# Nanobody contacts with a Bacteroidales nucleotidyltransferase domain

A glutamate on a β-strand, next to a helical surface bearing exposed tyrosines, marked the binding site on the target, a nucleotidyltransferase domain-containing protein from a Bacteroidales bacterium. The binder was a nanobody (VHH). All structures were computed, and each change in binding reflects a prediction about the variant's interface, not a measurement.

Target sequence: MNIAIQNLASDLKSRFPEICFAFLFGSSQDGEVREGADIDLAVWLEDPSKRAELIPRIIGVVEAVVPRISCDLTLLNDAGEQLAFEALTGRELFIRDEAMDHYAAWYSLTCREYEDTIAWMKKQLLYRGYEVQWDH

Starting nanobody: QVQLQESGGGLVQPGGSLRLSCAASGFTIGDALMRWYRQAPGEEREFVAFIFIGSDRINYADSVKGRFTISRDNGKNTLYLQMNSLKPEDTAVYFCVALRRDGSYSWGQGTQVTVSS

Computed backbone of the complex, before any changes:
């Protein structure tokens, strides 16, 4: 099934001023989702202390727009570097103009942490004699 | 000093093609996340495409996928947007944006694309 990504982005942006920026990632980022699959949504909240209230409301909106599919929500405020990097290179839903400085700082940190982790893993694998395929 | 200069916009008939360029100075485009945005009159800026740092990771908005191609030439330090099968709804000012690894970012001044019969 195809999801209306433009409608999803518009609904999330209009209903949740608390979301600074949002991405789809994983297999759902192209808008083609198989029955029983999850939609992988990543969001950055302006105030993550409100997560208990906001997370169920955000999931509810997504599942209303895309029936018969479940939403797997990642809070980028708390995500580890690998998952953050997957979201960063995924499908942009929106980045609010007023949140560009927050996005740029998150981008910078995520890239540095991810590259440090990959460099460490590559060094460990080369020590053991394996070739490492570089993937960004 | 960092600068981005777009060019290649203009008036074109529906179904036509344009190639936009974004010449960068003061940094190496291969070291930045390069993006195209567009803005039609009275509308918010809309994401068009990005090309990620030093990789082939590329993403497009649904509205342009299959018609537009983002690319770069590191030798000329220039980002491109090849726009084919243009439609009136593609009419907008097109901006390039560079997001560098240190978290700094820059916008170009934009180039007008007008698609009308």
């Amino acid at each position: 099934m195809n999801i209306a990504i433009q409608n999803l982005a518009s609904d999330l942006k209009s209903r949740f001023p608390e979301i600074c920026f949002a991405f789809l990632f994983g297999s759902s980022q192209d808008g083609e989702v198989r029955e029983g699959a999850d939609i992988d949504l990543a969001v950055w909240l302006e105030d993550p202390s409100k997560r208990a209230e906001l997370i169920p409301r955000i999931i509810g909106v997504v599942e209303a727009v895309v029936p018969r599919i479940s939403c797997d929500l990642t809070l980028l405020n708390d995500a580890g570097e690998q998952l953050a990097f997957e979201a960063l290179t995924g499908r942009e839903l929106f980045i609010r103009d007023e949140a560009m400085d927050h996005y740029a700082a998150w981008y910078s940190l995520t890239c540095r942490e991810y590259e440090d982790t990959i460099a460490w893993m590559k060094k460990q694998l080369l020590y053991r004699g394996y070739e490492v395929q570089w993937d960004h | 000093q960092v600068q981005l200069q777009e060019s290649g916009g203009g008036l074109v008939q529906p179904g036509g093609s344009l190639r936009l360029s974004c010449a960068a100075s003061g940094f190496t485009i291969g070291d930045a996340l390069m993006r195209w945005y567009r803005q039609a009159p009275g509308e918010e800026r809309e994401f068009v495409a990005f090309i990620f740092i030093g990789s082939d990771r590329i993403n497009y908005a649904d509205s342009v996928k299959g018609r537009f191609t983002i690319s770069r030439d590191n030798g000329k330090n220039t980002l491109y947007l090849q726009m084919n099968s243009l439609k009136p709804e593609d009419t907008a000012v097109y901006f390039c944006v560079a997001l560098r690894r240190d978290g700094s970012y820059s916008w170009g001044q934009g180039t007008q694309v007008t698609v009308s019969s």

Residues are numbered sequentially along each chain, not by an antibody convention. Each variant was made from and compared with the current lead, initially the starting nanobody.

## The central salt bridge and CDR3

R35V+L99I+R100L was predicted to be very harmful. In the current lead, binder R35 in CDR1 formed a salt bridge with the strand glutamate, target E92, and a hydrogen bond with target Y103. In CDR3, L99 lay against target Y103, A104 and Y107, while R100 only grazed Y107. The variant could not be placed reliably on the target. Valine cannot pair with a carboxylate, which offered a plausible cause, although the substitutions were not separated.

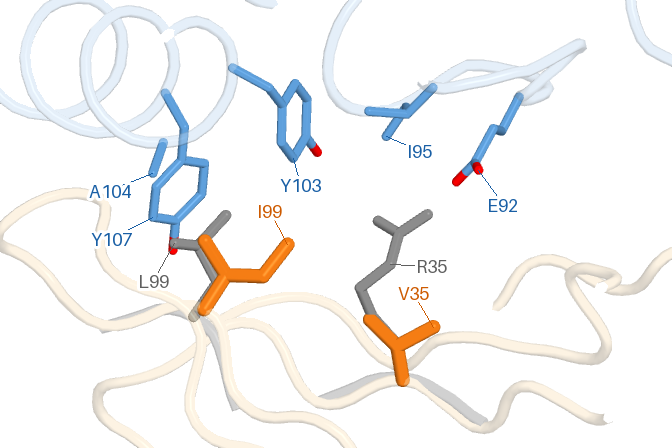
Binder L99I and R35V are overlaid on the earlier pose near target E92, Y103 and Y107, with old side chains in gray, new ones in orange and target residues in blue. Here and below, any dashes link polar atoms that lie close in one sampled model; the text counts only contacts that most of the models share.

With R35I+F50M+L99W, the modelled interface deteriorated sharply, leaving no dependable binding geometry. Isoleucine removed the charge facing target E92, methionine replaced the CDR2 ring that rested on target T89, and tryptophan added considerable bulk at binder position 99. Lost charge pairing and crowding against the helix could both have contributed.

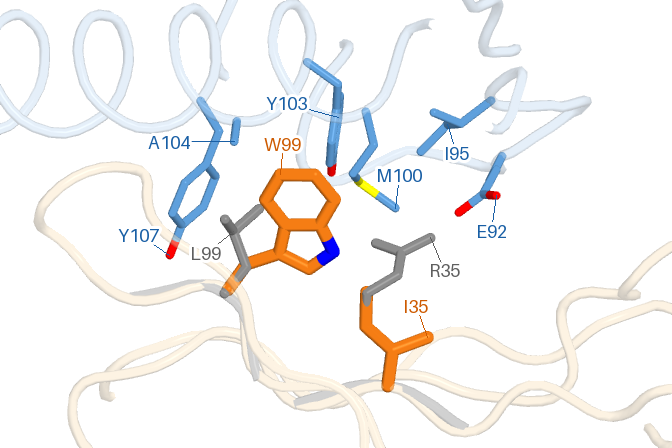
Binder L99W and R35I are superimposed on the earlier pose beside target E92, Y103, A104 and Y107.

L99Y+G103Q+Y105F was expected to reduce affinity greatly. Binder Y105 had covered target M100 and A104 and hydrogen-bonded to D101, while binder G103 sat just within reach of target A104 and S108. The new contacts were uncertain. Phenylalanine lacks the tyrosine hydroxyl, and the larger residues at binder positions 99 and 103 may have kept CDR3 from settling on the helix.

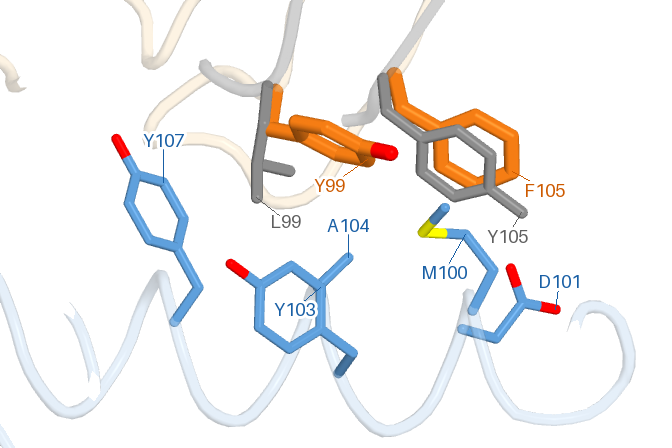
Binder L99Y and Y105F are laid onto the earlier pose with target M100, D101, Y103, A104 and Y107.

## CDR2 and the neighbouring loops

I53M+I58T+R100S was predicted to be strongly harmful. Binder I53 in CDR2 and R100 in CDR3 had only brushed target Y107, and binder I58 had no consistent partner. These sparse contacts did not explain why the variant lacked a well-defined pose, though an effect on loop shape was possible.

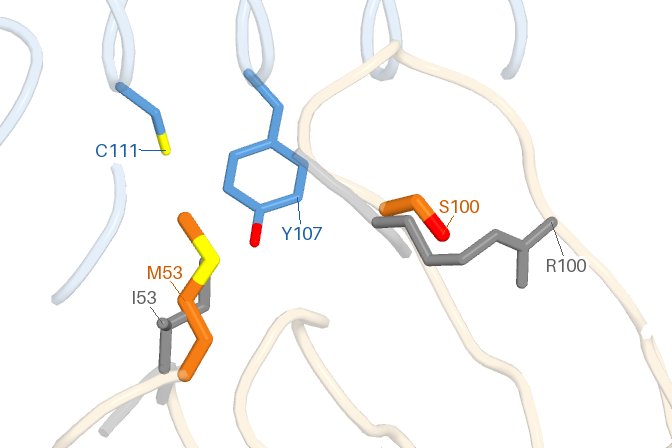
Binder I53M and R100S appear beside target Y107 and C111.

The single substitution N59Q was expected to reduce affinity. The CDR2 asparagine had made marginal contact with target Q29, T89 and G90, and the glutamine variant had no trustworthy placement. Glutamine carries the same amide one methylene farther out, so the added reach may have fitted poorly in this version of CDR2.

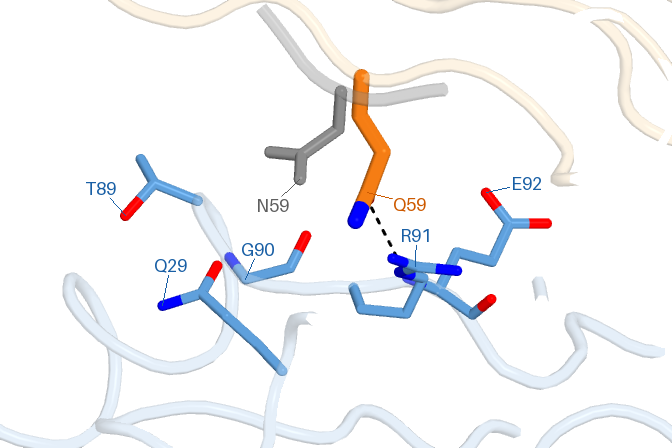
Binder N59Q is shown with target Q29, T89, G90, R91 and E92.

For R57K+Y105V, the modelled interface deteriorated. Binder R57 in CDR2 had both leaned on and hydrogen-bonded to target T89, and no clear arrangement emerged after the change. Lysine kept the charge but lacked the flat guanidinium group, while valine could not reproduce the bond from binder Y105 to target D101. Either loss might have been responsible.

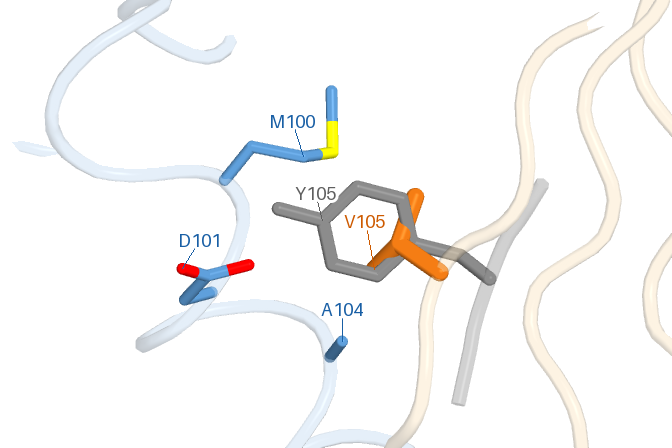
Binder Y105V is drawn opposite target M100, D101 and A104.

L33Y+R35Y+D102E was predicted to be very harmful. Binder L33 in CDR1 had rested against target Y107, and binder D102 in CDR3 had lightly touched target S108 and R112. The variant's position on the target was unresolved. The new rings may have crowded CDR1, and tyrosine at position 35 could not supply a countercharge for target E92.

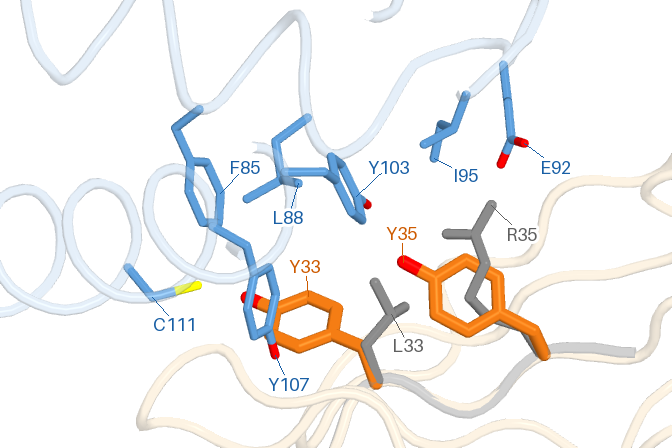
Binder R35Y and L33Y are overlaid on the earlier pose among target L88, E92, Y103 and Y107.

With F52Y+I53M, the modelled interface improved, and this variant became the current lead. Binder F52 in CDR2 had nestled among target F85, L88, T89 and Y107. Tyrosine retained that packing, apart from L88, and added a hydrogen bond to target E115, while binder M53 only skimmed target Y107 and E115. Elsewhere, the backbone of binder G103 gained a hydrogen bond to target S108, and that of binder Y60 lost its bond to target R91. A ring with a polar tip plausibly suited a hydrophobic patch bordered by an acid, but F52Y was never tested alone.

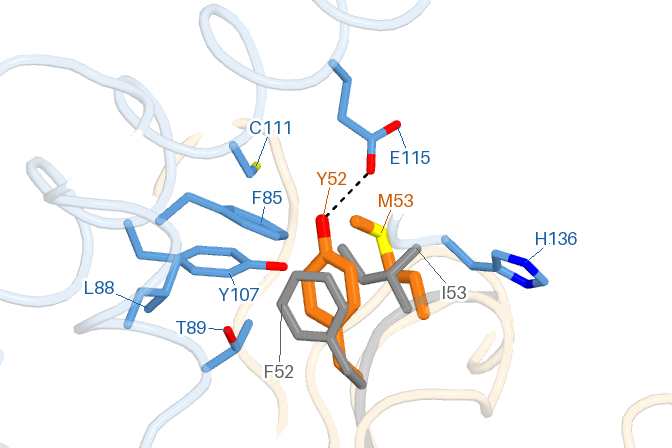
Binder F52Y and I53M are shown among target F85, L88, T89, Y107 and E115.

## The helical face around target Y107

L33Y alone was predicted to be harmful. Like leucine, the tyrosine lay against target Y107, and it also reached target C111. However, binder Y52 lost its own packing against Y107. The binder's rings appeared to compete for the same surface, so the smaller leucine may have been the better neighbour.

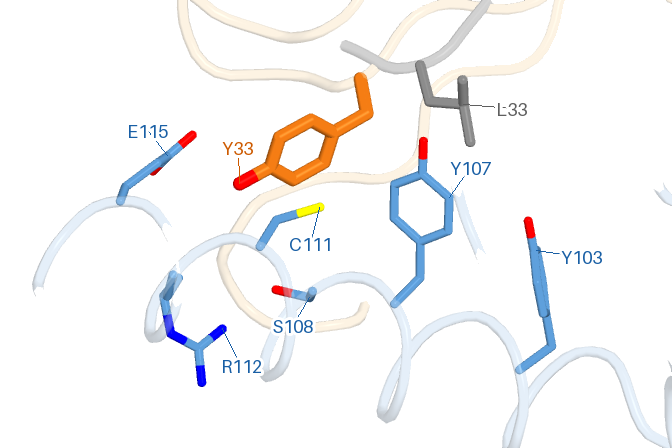
Binder L33Y is drawn with target Y103, Y107, C111 and E115.

R57H+L99M was expected to reduce affinity. In the current lead, binder R57 formed a salt bridge with target E86 in addition to its hydrogen bond and packing with T89. Histidine kept only the packing. Binder M99 contacted target Y103 and Y107 just as leucine had. The lost polar contacts were the visible difference, but a cost from methionine could not be excluded.

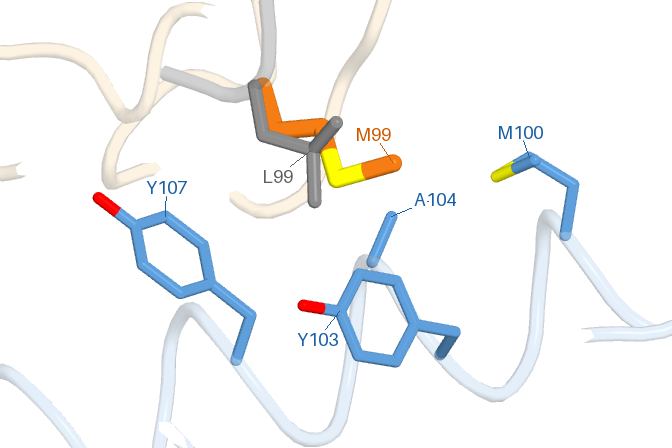
Binder L99M appears against target M100, Y103, A104 and Y107.

After R35N+N59H+Y105K, the modelled interface deteriorated severely, and no reliable complex was obtained. The replaced binder residues had all made polar contacts: R35 with target E92 and Y103, N59 with the backbone of target T89 and G90, and Y105 with target D101. Asparagine is short and neutral, so it was unlikely to stand in for arginine. Lysine might have paired with D101, but it offered no ring to cover target M100 and A104.

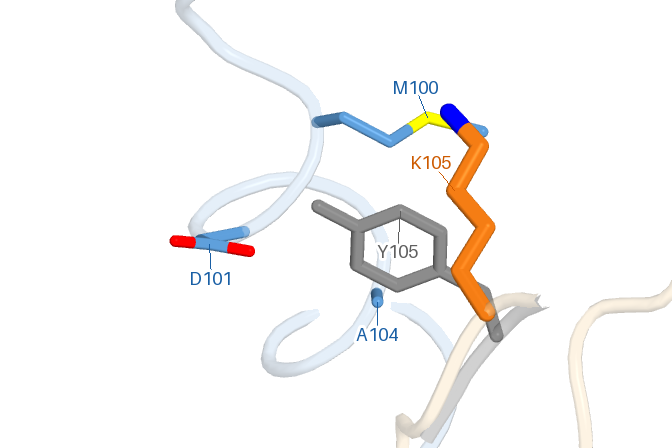
Binder Y105K is superimposed on the earlier pose near target M100, D101 and A104.

L33Y+D56N+Y105M was predicted to be highly harmful. Binder D56 in CDR2 had lain against target H136, and the variant's own contacts could not be established. The loss exceeded that of L33Y alone, suggesting a further cost from neutralizing D56, from removing the ring and hydroxyl of binder Y105, or from both.

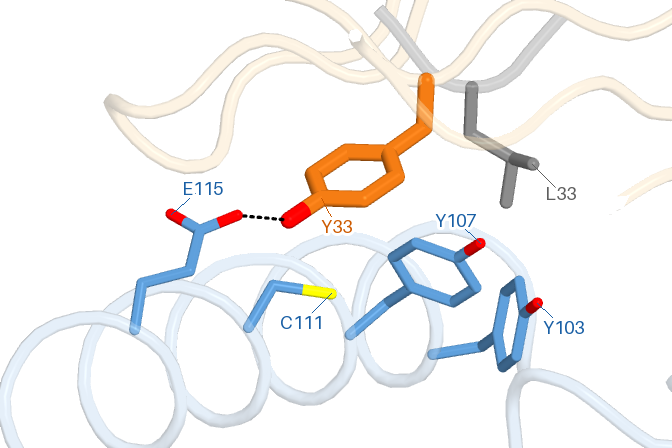
Binder L33Y is shown next to target Y103, Y107, C111 and E115.

On its own, L99M was expected to reduce affinity. Methionine preserved the packing with target Y103 and Y107, extended it to A104, and gained a backbone hydrogen bond to Y107. The contacts therefore did not account for the result, although a flexible chain may be more costly to immobilize than leucine. This outcome also meant that R57H need not have caused the earlier loss with R57H+L99M.

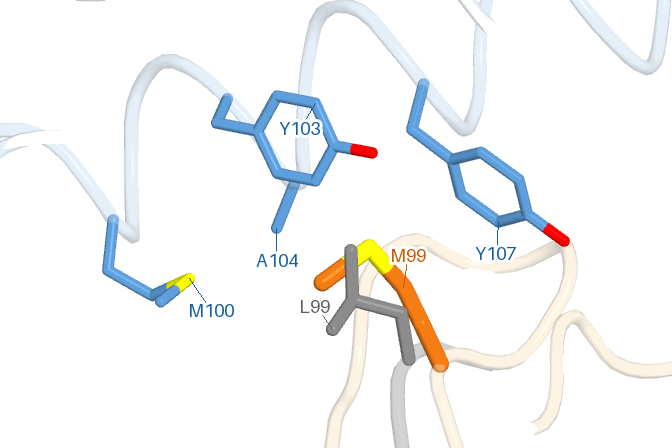
Binder L99M is drawn alongside target M100, Y103, A104 and Y107.

## Target T89, E92 and the adjoining helix

R57H+N59Q+R100L was expected to enhance affinity and became the current lead. Binder H57 gave up the salt bridge to target E86 and the hydrogen bond to T89, but its ring lay against both F85 and T89. Binder Q59 kept the bond to the target T89 backbone, packed against G90 instead of bonding to it, and gained a hydrogen bond to target Q29. Binder L100 remained peripheral, and binder K65 lost its salt bridge with target D30. Because N59Q had been predicted to be harmful in the starting nanobody, its effect either depended on its neighbours or was outweighed here by the accompanying substitutions.

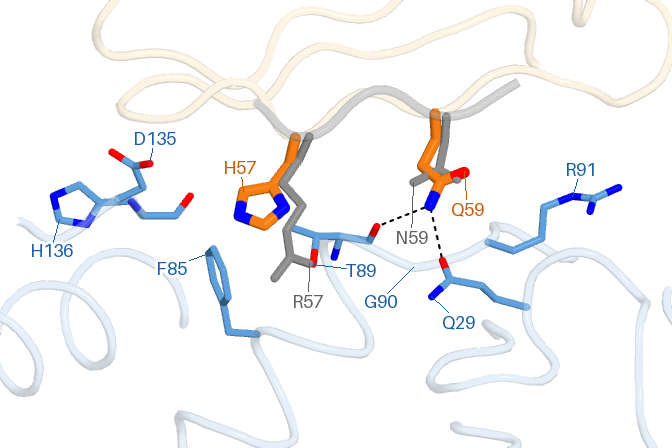
Binder R57H and N59Q appear with target Q29, F85, T89 and G90.

With L99V+R101K, the modelled interface deteriorated greatly. Binder L99 had spanned target M100, Y103, A104 and Y107. Binder R101, also in CDR3, had formed a salt bridge with target E115, lain along R112 and bonded through its backbone to S108. The variant yielded no convincing pose. Both replacements were shorter and may have failed to reach their partners despite their similar chemistry.

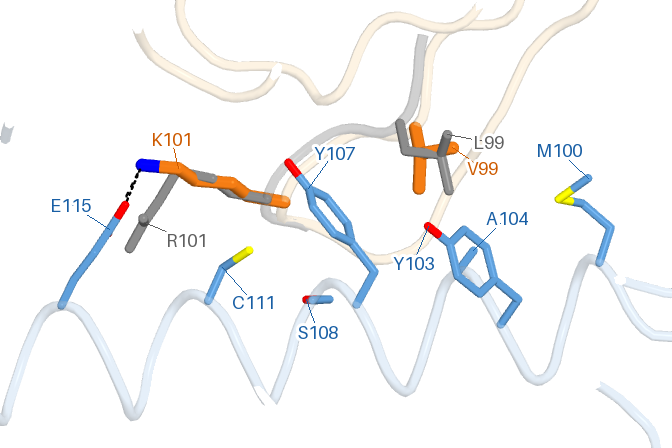
Binder R101K and L99V are shown with target Y103, A104, Y107, S108 and E115.

R35K was predicted to be helpful and was carried into the current lead. Lysine maintained both the salt bridge with target E92 and the hydrogen bond with target Y103. The binder's framework residue Y37 also packed against E92 and recovered the hydrogen bond to it seen in the starting nanobody. The smaller cationic group probably left room for Y37 to approach the same carboxylate.

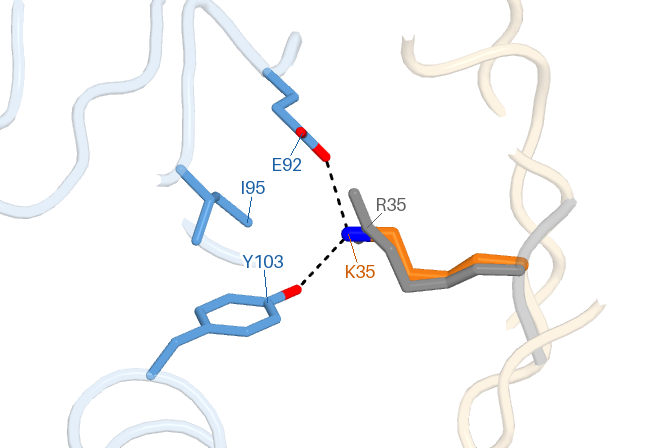
Binder R35K is drawn beside target E92, I95 and Y103.

F50L was expected to reduce affinity and was not retained. The binder's phenylalanine had rested on target T89, whereas leucine found no stable contact, and the nanobody shifted. Binder Y52 left target F85 and Y107 for T89 and the L88 backbone. Binder Q59 gained a bond to the target G90 backbone, while binder L33 lost its backbone hydrogen bond to target Y107. The ring at position 50 thus seemed to help set the nanobody's orientation.

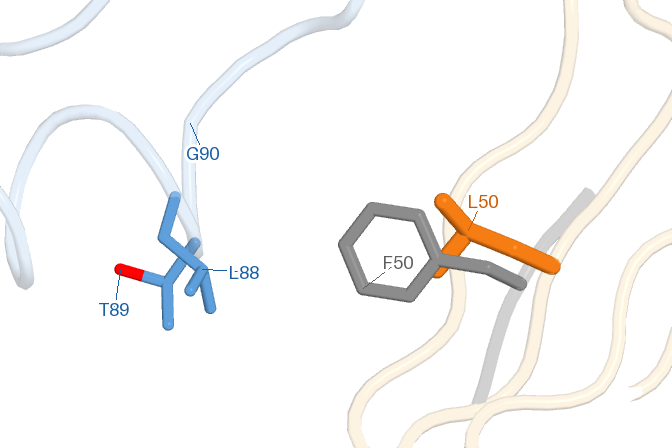
Binder F50L is shown facing target L88, T89 and G90.

## The whole interface

The best design carried R35K+F52Y+I53M+R57H+N59Q+R100L. Its interface was predicted with confidence and was greatly improved over that of the starting nanobody.

Final nanobody: QVQLQESGGGLVQPGGSLRLSCAASGFTIGDALMKWYRQAPGEEREFVAFIYMGSDHIQYADSVKGRFTISRDNGKNTLYLQMNSLKPEDTAVYFCVALLRDGSYSWGQGTQVTVSS

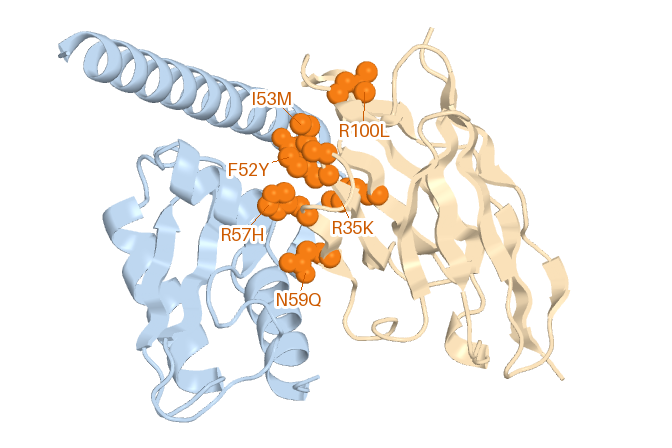
The final complex is shown with the target in pale blue, the binder in pale orange and the side chains that differ from the start as orange spheres.

The predictions favored a positive charge at binder position 35 opposite target E92, with lysine preferred to arginine and binder Y37 alongside. Around target F85 and T89 they favored rings, namely binder F50, Y52 and H57, with Q59 reaching target Q29. Of these, only F50 was tested individually in the design that held them all, and the others entered in combinations. Against target Y107, leucine was preferred at binder positions 33 and 99. Farther along the helix, the favored designs kept binder Y105 on target M100, D101 and A104, and binder R101 paired with target E115. The binder's framework residues E44, R45 and D62 formed salt bridges with target K13, D97 and R91, respectively, but were never varied.

The predictions argued against tyrosine at binder position 33, leucine at 50 and methionine at 99, even where these added contacts. Every variant that neutralized position 35, otherwise replaced L99, or altered R101 or Y105 also fared worse, although that evidence came from combined substitutions. Overall, the modelled target favored a compact cation at its strand glutamate, aromatic cover around T89, and medium-sized aliphatic side chains against its helical tyrosines.